# Designing a minibinder for lipoprotein YteS

The target is lipoprotein YteS: MRRRQRAAAWLISFIAAFCLSACQGKTNGIDVLIFSDMSKGMKDQLMEKAFQPDQETYNVHIFPAIPEKLLVEITAKEGDVMFVPEEMFRTYDDPESFQLLEEMGVNDEAAGPYTIEDPKTGKTIDYAVQINKGTKKLNGYTFRLHRDMVAFIPVYAEKSKEALSLMKQLRENR

The starting binder: EDEDDEREKNRKVGIIKRILARRYRIRGSRRFYRLIWEYFREFRRENGGDEVDEDEVEKFLEWLKRRLRRREDDDDDD

This is the structural model for those sequences.
Amino acid sequence: MRRRQRAAAWLISFIAAFCLSACQGKTNGIDVLIFSDMSKGMKDQLMEKAFQPDQETYNVHIFPAIPEKLLVEITAKEGDVMFVPEEMFRTYDDPESFQLLEEMGVNDEAAGPYTIEDPKTGKTIDYAVQINKGTKKLNGYTFRLHRDMVAFIPVYAEKSKEALSLMKQLRENR
Amino acid sequence: EDEDDEREKNRKVGIIKRILARRYRIRGSRRFYRLIWEYFREFRRENGGDEVDEDEVEKFLEWLKRRLRRREDDDDDD
Repeated sequence: MRRRQRAAAWLISFIAAFCLSACQGKTNGIDVLIFSDMSKGMKDQLMEKAFQPDQETYNVHIFPAIPEKLLVEITAKEGDVMFVPEEMFRTYDDPESFQLLEEMGVNDEAAGPYTIEDPKTGKTIDYAVQINKGTKKLNGYTFRLHRDMVAFIPVYAEKSKEALSLMKQLRENR
Repeated sequence: EDEDDEREKNRKVGIIKRILARRYRIRGSRRFYRLIWEYFREFRRENGGDEVDEDEVEKFLEWLKRRLRRREDDDDDD
């Protein structure tokens, strides 16, 4: 009886930790995964100054820009919006891996470089957003993006409307 | 002999590439698959086997996840 209670307490602790991680991804916003080789100091400033005001909207995770790290996250079905260096994206660039960005480039207006013909409608539609290097401003924080990035929604993402809303903001603020 | 080893490597990499593309919808450049191969060799050294099929790639990806999660945890502990 007491040994089962102690084992149950340990098990509940592990389940609670696992649930907290899952709840972060499921209930309190969208998971935004950023693959970048920015310095630790820049990472800390970005998190504190640009994303902290929106912590309940975005669960931001910053990873090294390492292709196998992206592979691991995709195969674990993590992330609602992914930001990767364009070089790294091009190595992963298969439109079937991404959600089509409906409501972004209807009727070929302002279509980016990452487009496909929608088999249902025959219209050209974006599947990823190119974000050019240079000076960027996010929530009043100015920083320099040192390389072109690409943002996309993985095919398995469940919070597509929220993810698409962020993608629209990113395209408008390129 | 070195050409035979390279041919065998390329054959196995080709199988991994097709499995990743079809089952996981993942494609990459030559550099990406070269890196995958380096980790796959490490996985084989620790786990044995000579087959490359969907079950082995699934085991490899789980091993890789544990391998890389451990590296991230070490960085975060600082």

All structures here are computed, and the effect of each substitution is inferred from a modelled interface rather than measured.

## The loop between the first two helices

The binder's loop residue Ile26 rests against the target's Leu71, Ile74 and Tyr92. Does the I26P variant gain or lose affinity? It is predicted to lose affinity, and the starting design remains the incumbent, the best so far. No reliable complex emerges. Proline probably constrains the backbone and covers this nonpolar patch poorly.

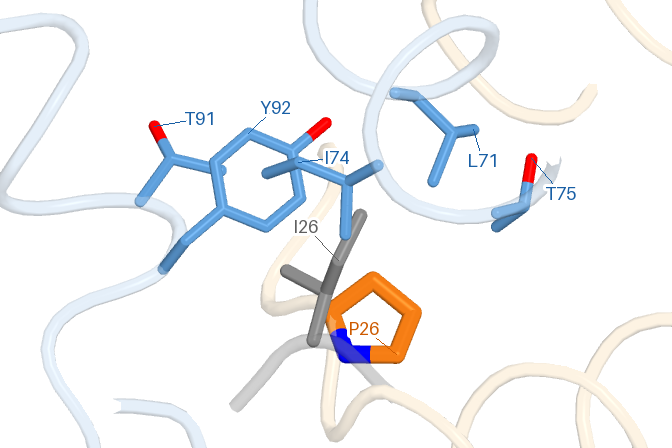
I26P near target Leu71, Ile74 and Tyr92, with the old side chain gray, the new one orange and target residues blue. These views use one predicted model apiece and draw its polar contacts as dashes; the text goes by what most predictions agree on, which may be fewer bonds.

The next trial pairs I26S with L61Y in the third helix, where binder Leu61 meets target Leu71 and Thr75. How would they change the interaction? They are predicted to weaken it. The binder's placement becomes uncertain. Small, polar serine may leave a gap, or tyrosine may crowd its site, but either could be responsible.

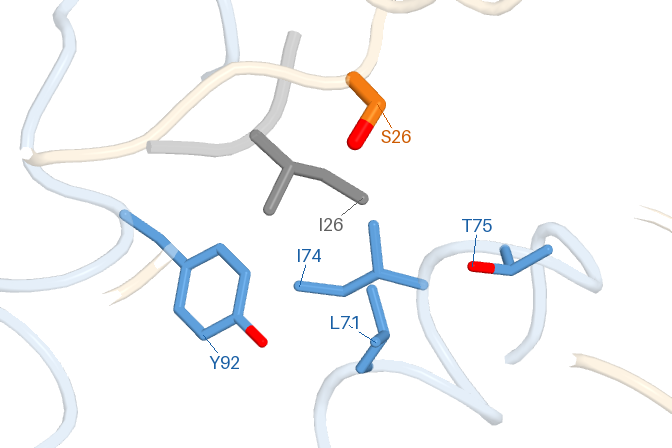
I26S near target Leu71, Ile74, Thr75 and Tyr92.

Binder Arg27 forms a salt bridge with target Asp94, and Tyr39, in the second helix, hydrogen-bonds to target Glu68. Are R27K and Y39K together deleterious to binding? No, they are predicted to be neutral, and the incumbent stays. Each lysine still touches the same partner, but the salt bridge and hydrogen bond disappear. Neither bond seems essential, perhaps because positive charge remains near both acids.

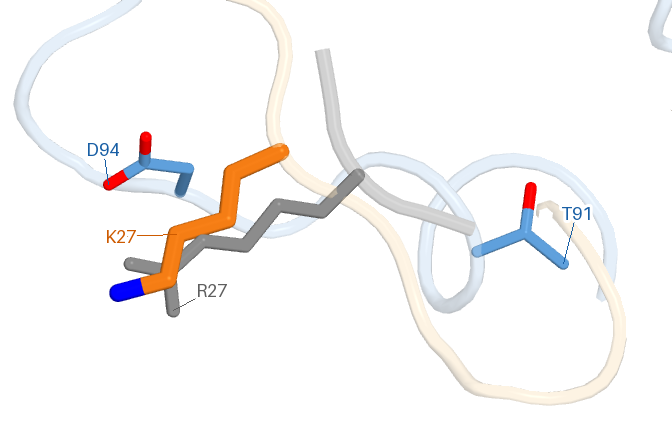
R27K near target Thr91 and Asp94.

R27K returns with R25G, E46D and E72L. Binder Arg25 has a backbone hydrogen bond with target Ser97, Glu72 pairs with target Lys69, and Glu46 has no lasting contact. Is this variant going to bind worse? Yes, the prediction is worse, with no dependable pose. Since R27K was tolerated before, a loop loosened by glycine or the removal of Glu72's charge seems a likelier cause.

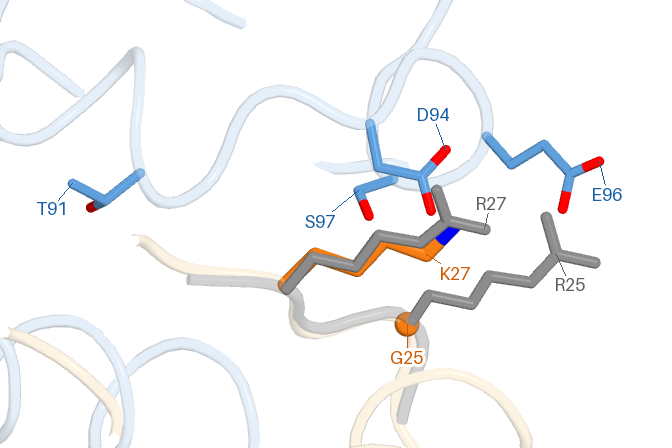
R27K and R25G laid onto the earlier pose, near target Asp94, Glu96 and Ser97.

## The loop's flanks and the neighbouring helices

Tyr24, at the end of the binder's first helix, lies against target Thr75. What does Y24R do to binding? Nothing notable: predicted binding holds steady, and the substitution is not kept. Arginine hydrogen-bonds to the backbone of target Thr75, while binder Glu72 settles against target Lys69. A polar contact apparently compensates for the lost ring.

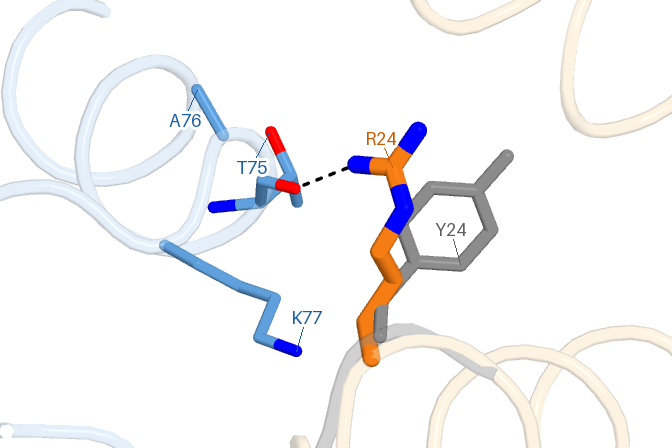
Y24R near target Thr75, Ala76 and Lys77, with the old binder laid onto the new pose.

R25E reverses the charge of the binder residue bonded to target Ser97, and F32A removes a second-helix ring that contacts target Leu71 and Tyr92. What happens to complex formation? It is predicted to be disfavoured. The model cannot place the binder with confidence. Lost nonpolar surface could explain this, as could an added acid near target Asp94 and Glu96.

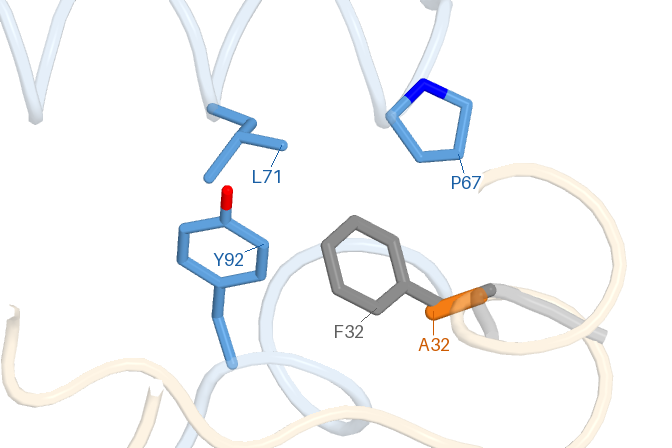
F32A laid onto the earlier pose, near target Pro67, Leu71 and Tyr92.

Binder Arg27 pairs with target Asp94, and Ser29 sits against target Thr91. Does a variant with R27T and S29K gain or lose affinity? It is expected to lose affinity. No convincing arrangement is found. Threonine cannot make the salt bridge, and lysine may be too long for position 29, though the trial does not separate these effects.

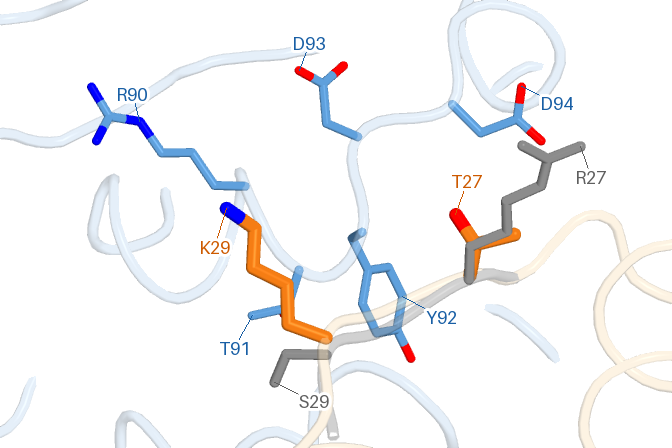
R27T and S29K laid onto the earlier pose, near target Thr91, Asp93 and Asp94.

Asp55, in the binder's third helix, makes no sustained contact with the target. How would D55E change the interaction? It is predicted to leave it much the same, so the incumbent stands. Glutamate also stays clear of the target, and keeping the charge at such a site probably disturbs little.

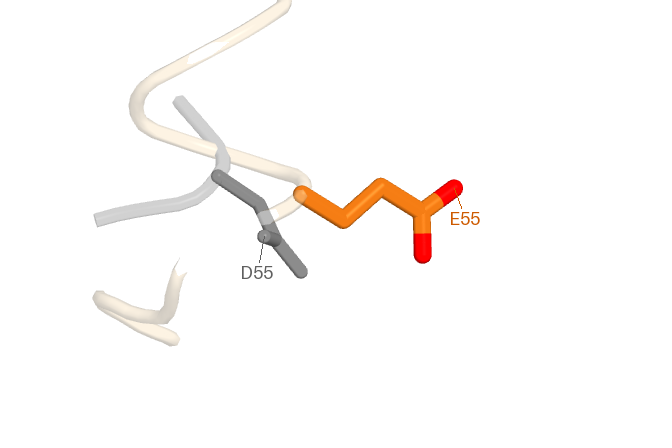
D55E, with no target residue close enough to be drawn.

Now R25S, I26L and R27H alter the loop residues facing the target's Ser97, the patch around Leu71, and Asp94, while E72K alters the partner of target Lys69. Is the set deleterious to binding? Yes, it is predicted to be. The pose is unresolved. Two arginines are gone, leucine branches differently from isoleucine, and the new lysine may repel target Lys69, so no single cause stands out.

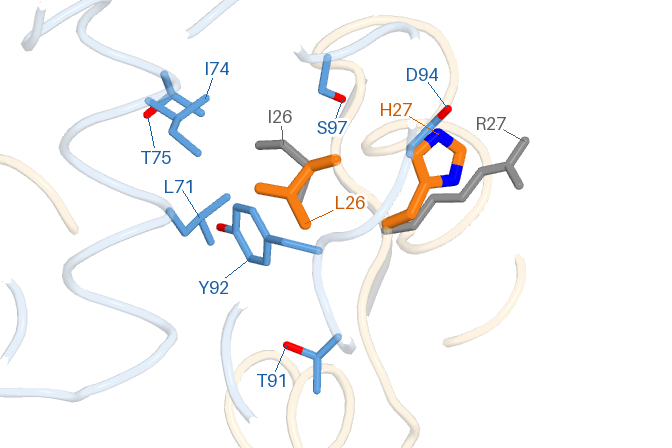
I26L and R27H laid onto the earlier pose, near target Leu71, Ile74, Tyr92 and Asp94.

I26V shortens the binder side chain on target Leu71, Ile74 and Tyr92, and L35V shortens a second-helix side chain against target Glu68. Is this variant going to bind worse? No, it is predicted to bind far better, and it becomes the incumbent.

The pose shifts. Val26 keeps contact with target Tyr92, and Val35 only grazes target Glu68. Binder Phe32 leaves target Leu71 and Tyr92, and Ile36 also leaves Leu71. In exchange, binder Arg27 makes a backbone-to-backbone hydrogen bond with target Thr91, and Lys65 forms salt bridges with target Glu73 and Glu78. Smaller nonpolar side chains may let the binder seat differently, but neither valine can be credited alone.

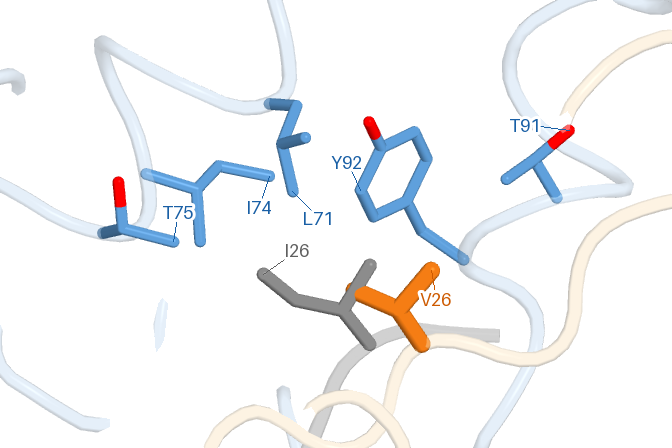
I26V near target Leu71, Ile74 and Tyr92.

## The helical face and the loop's acidic neighbours

Binder Arg25 now forms a salt bridge with target Glu96. Val35 brushes target Glu68, Arg69 brushes target Lys69, and Asp76 has no steady partner. What do R25A, V35L, R69K and D76M do to binding? They are predicted to weaken it greatly.

The binder shifts again. Ala25 only skims target Ser97 and Val155, Leu35 presses on target Pro67 and Glu68, and Lys69 and Met76 of the binder make no lasting contact. The Arg27 backbone bond and the bridge from Lys65 to target Glu73 vanish. Losing Arg25's charge or restoring bulk at 35 may undo the incumbent's fit.

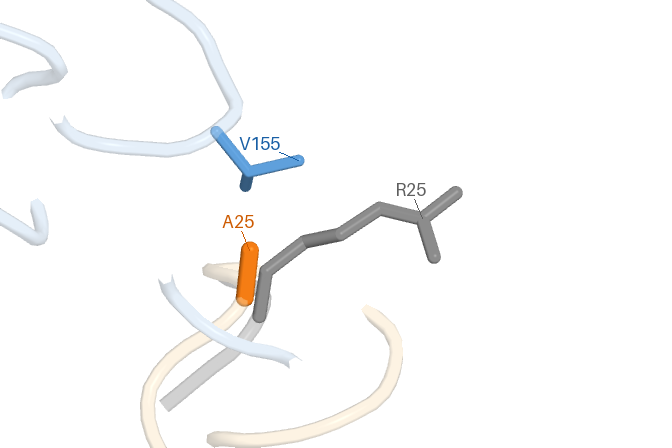
R25A near target Val155, with the old binder laid onto the new pose.

R25Q replaces the same arginine, and K65V replaces the third-helix lysine that touches target Val72 and Ala76 and pairs with target Glu73 and Glu78. What is the outcome for complex formation? It is predicted to be strongly disfavoured. No trustworthy pose remains. Both substitutions remove positive charges from beside target acids, a plausible cause.

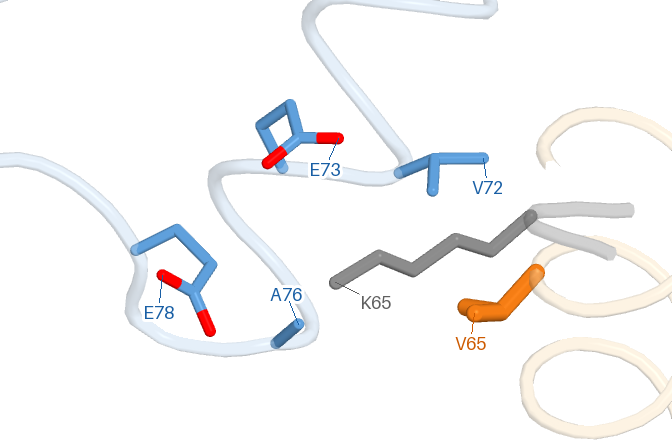
K65V near target Val72, Glu73, Ala76 and Glu78.

Binder Tyr24 touches target Thr75, and Phe32 touches target Pro67. In the third helix, Leu64 and Leu68 cover target Val72, with Leu68 also reaching target Glu68 and Lys69. Do Y24T, F32Y, L64A and L68E together gain or lose affinity? They are predicted to lose a great deal.

In a shifted pose, Thr24 meets target Ile74 and Thr75, and Tyr32 meets target Leu71, Thr91 and Tyr92. Ala64 scarcely reaches target Val72, and the binder's new Glu68 sits against that valine and target Lys69. Arg25 loses its bridge to target Glu96, and Arg27 its backbone bond. Replacing the nonpolar cover of Val72 with a stub and a charge may outweigh the added contacts.

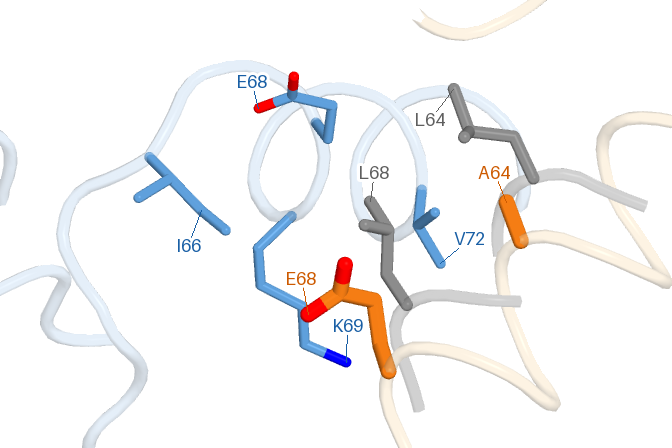
L68E and L64A near target Ile66, Glu68, Lys69 and Val72.

## The turn into the second helix

In the incumbent, binder Ser29 has no persistent contact with the target. How would S29P change the interaction? It is predicted to strengthen it, and this variant becomes the incumbent. Proline only brushes target Thr91, so contacts explain little. It may stiffen the loop in a useful shape.

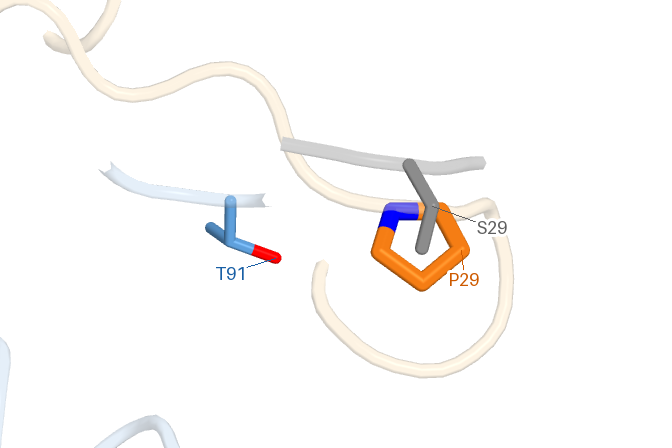
S29P near target Thr91.

Binder Tyr24 lies on target Thr75, Gly28 grazes target Thr91, Tyr39 touches target Glu68, and Gly49 has no steady contact. Are Y24R, G28A, Y39S and G49S together deleterious to binding? No, they are predicted to be advantageous, and all four are carried forward.

The pose moves. Arg24 hydrogen-bonds to the backbone of target Thr75 and makes a backbone hydrogen bond with target Lys77. Ala28 meets target Tyr92, Ser39 hydrogen-bonds to target Glu68, and Ser49 stays out of contact. Binder Arg25 leaves target Asp94 and Glu96 for a backbone bond with Lys77, while Val26 settles on target Ile74 and Thr75. Y24R alone was neutral earlier, so the gain may come from its companions or the altered setting.

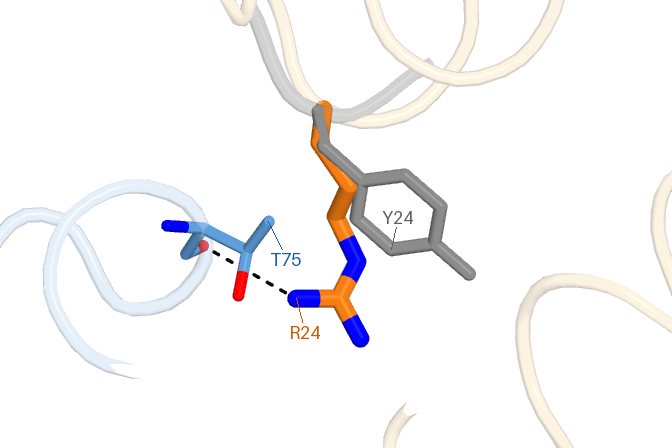
Y24R near target Thr75, with the old binder laid onto the new pose.

## The surface around target Thr75

Binder Leu61 still rests on target Leu71 and Thr75. Is the L61Q variant going to bind worse? Yes, far worse by prediction. The model finds no settled complex. Glutamine is similar in size but polar, which suggests that this site needs a nonpolar side chain.

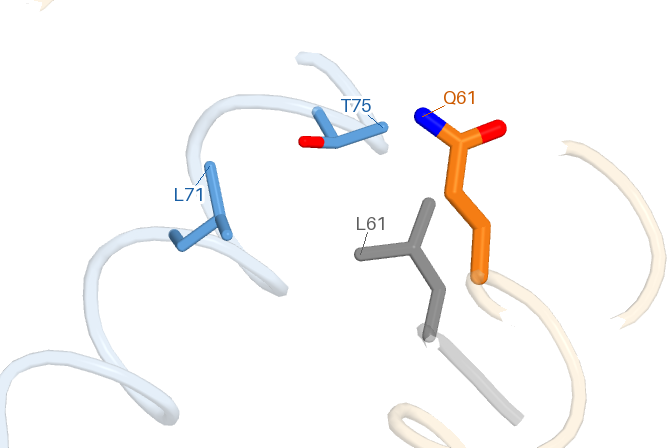
L61Q near target Leu71 and Thr75.

Binder Arg27 now touches target Glu96 and Val155 and has a backbone bond with Ser97, while Pro29 lies against target Tyr92 and Asp94. Leu61 covers target Leu71 and Thr75, and Glu72 skims target Pro64 and Lys69. What do R27H, P29S, L61V and E72L do to binding? They are predicted to weaken it sharply.

His27 hydrogen-bonds to target Glu96 and keeps the Ser97 bond, and Ser29 bonds to the backbone of target Thr91. Val61 no longer reaches target Leu71, and Leu72 has no steady contact. Binder Arg25 and Arg31 lose their bonds to target Lys77 and Asp93, respectively. Giving up the proline and shortening residue 61 are both plausible causes, given the earlier trials.

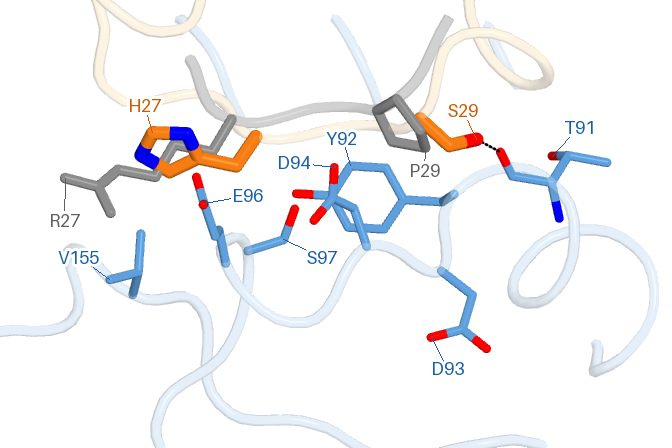
R27H and P29S near target Thr91, Tyr92, Asp94 and Glu96.

Binder Val26 nestles against target Ile74 and Thr75. What is the outcome of V26E for complex formation? It is predicted to be strongly disfavoured, leaving the incumbent in place. No credible pose is obtained, probably because a carboxylate is costly to bury against this largely nonpolar surface.

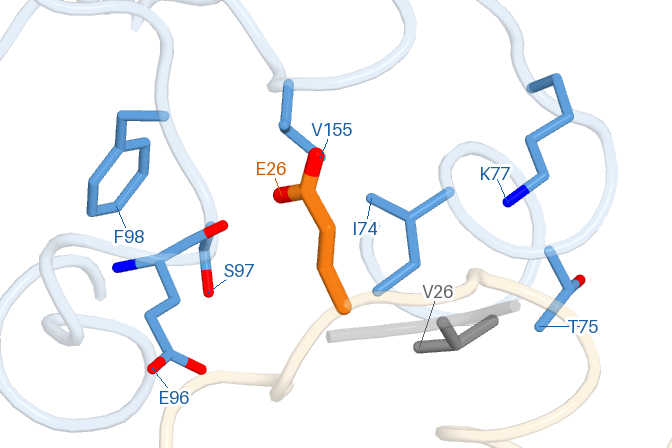
V26E laid onto the earlier pose, near target Ile74, Thr75 and Glu96.

## What the target asks of a binder

The best design carries Y24R, I26V, G28A, S29P, L35V, Y39S and G49S. Its interface is modelled with confidence, and it is predicted to bind far better than the start.

Its sequence: EDEDDEREKNRKVGIIKRILARRRRVRAPRRFYRVIWESFREFRRENGSDEVDEDEVEKFLEWLKRRLRRREDDDDDD

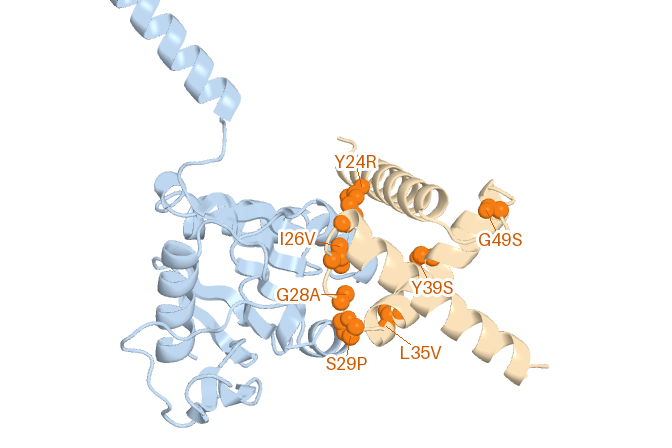
The final complex, with the target pale blue, the binder pale orange and side chains that differ from the start as orange spheres.

The predictions favour nonpolar cover for the target helix running from Pro67 to Thr75. Binder Val26 and Leu61 supply it, and a charged or polar replacement at either is very costly. Leu64 and Leu68 extend that cover, Ile36 joins it, and Phe32 spans to target Thr91 and Tyr92. Compact valines at 26 and 35 are favoured as a pair.

In the binder's loop, the predictions favour proline at 29 and accommodate alanine at 28, both beside target Tyr92. Around the edge, binder Arg24, Arg25, Arg27 and Arg31 make hydrogen bonds involving backbone atoms, and Ser39 bonds to target Glu68. Positive charge at 25, 27 and 65 looks worth keeping, although it was only removed alongside other substitutions.

The predictions argue against proline or glutamate at 26, glutamine at 61 and, less certainly, trimming the nonpolar side chains at 32, 61, 64 and 68.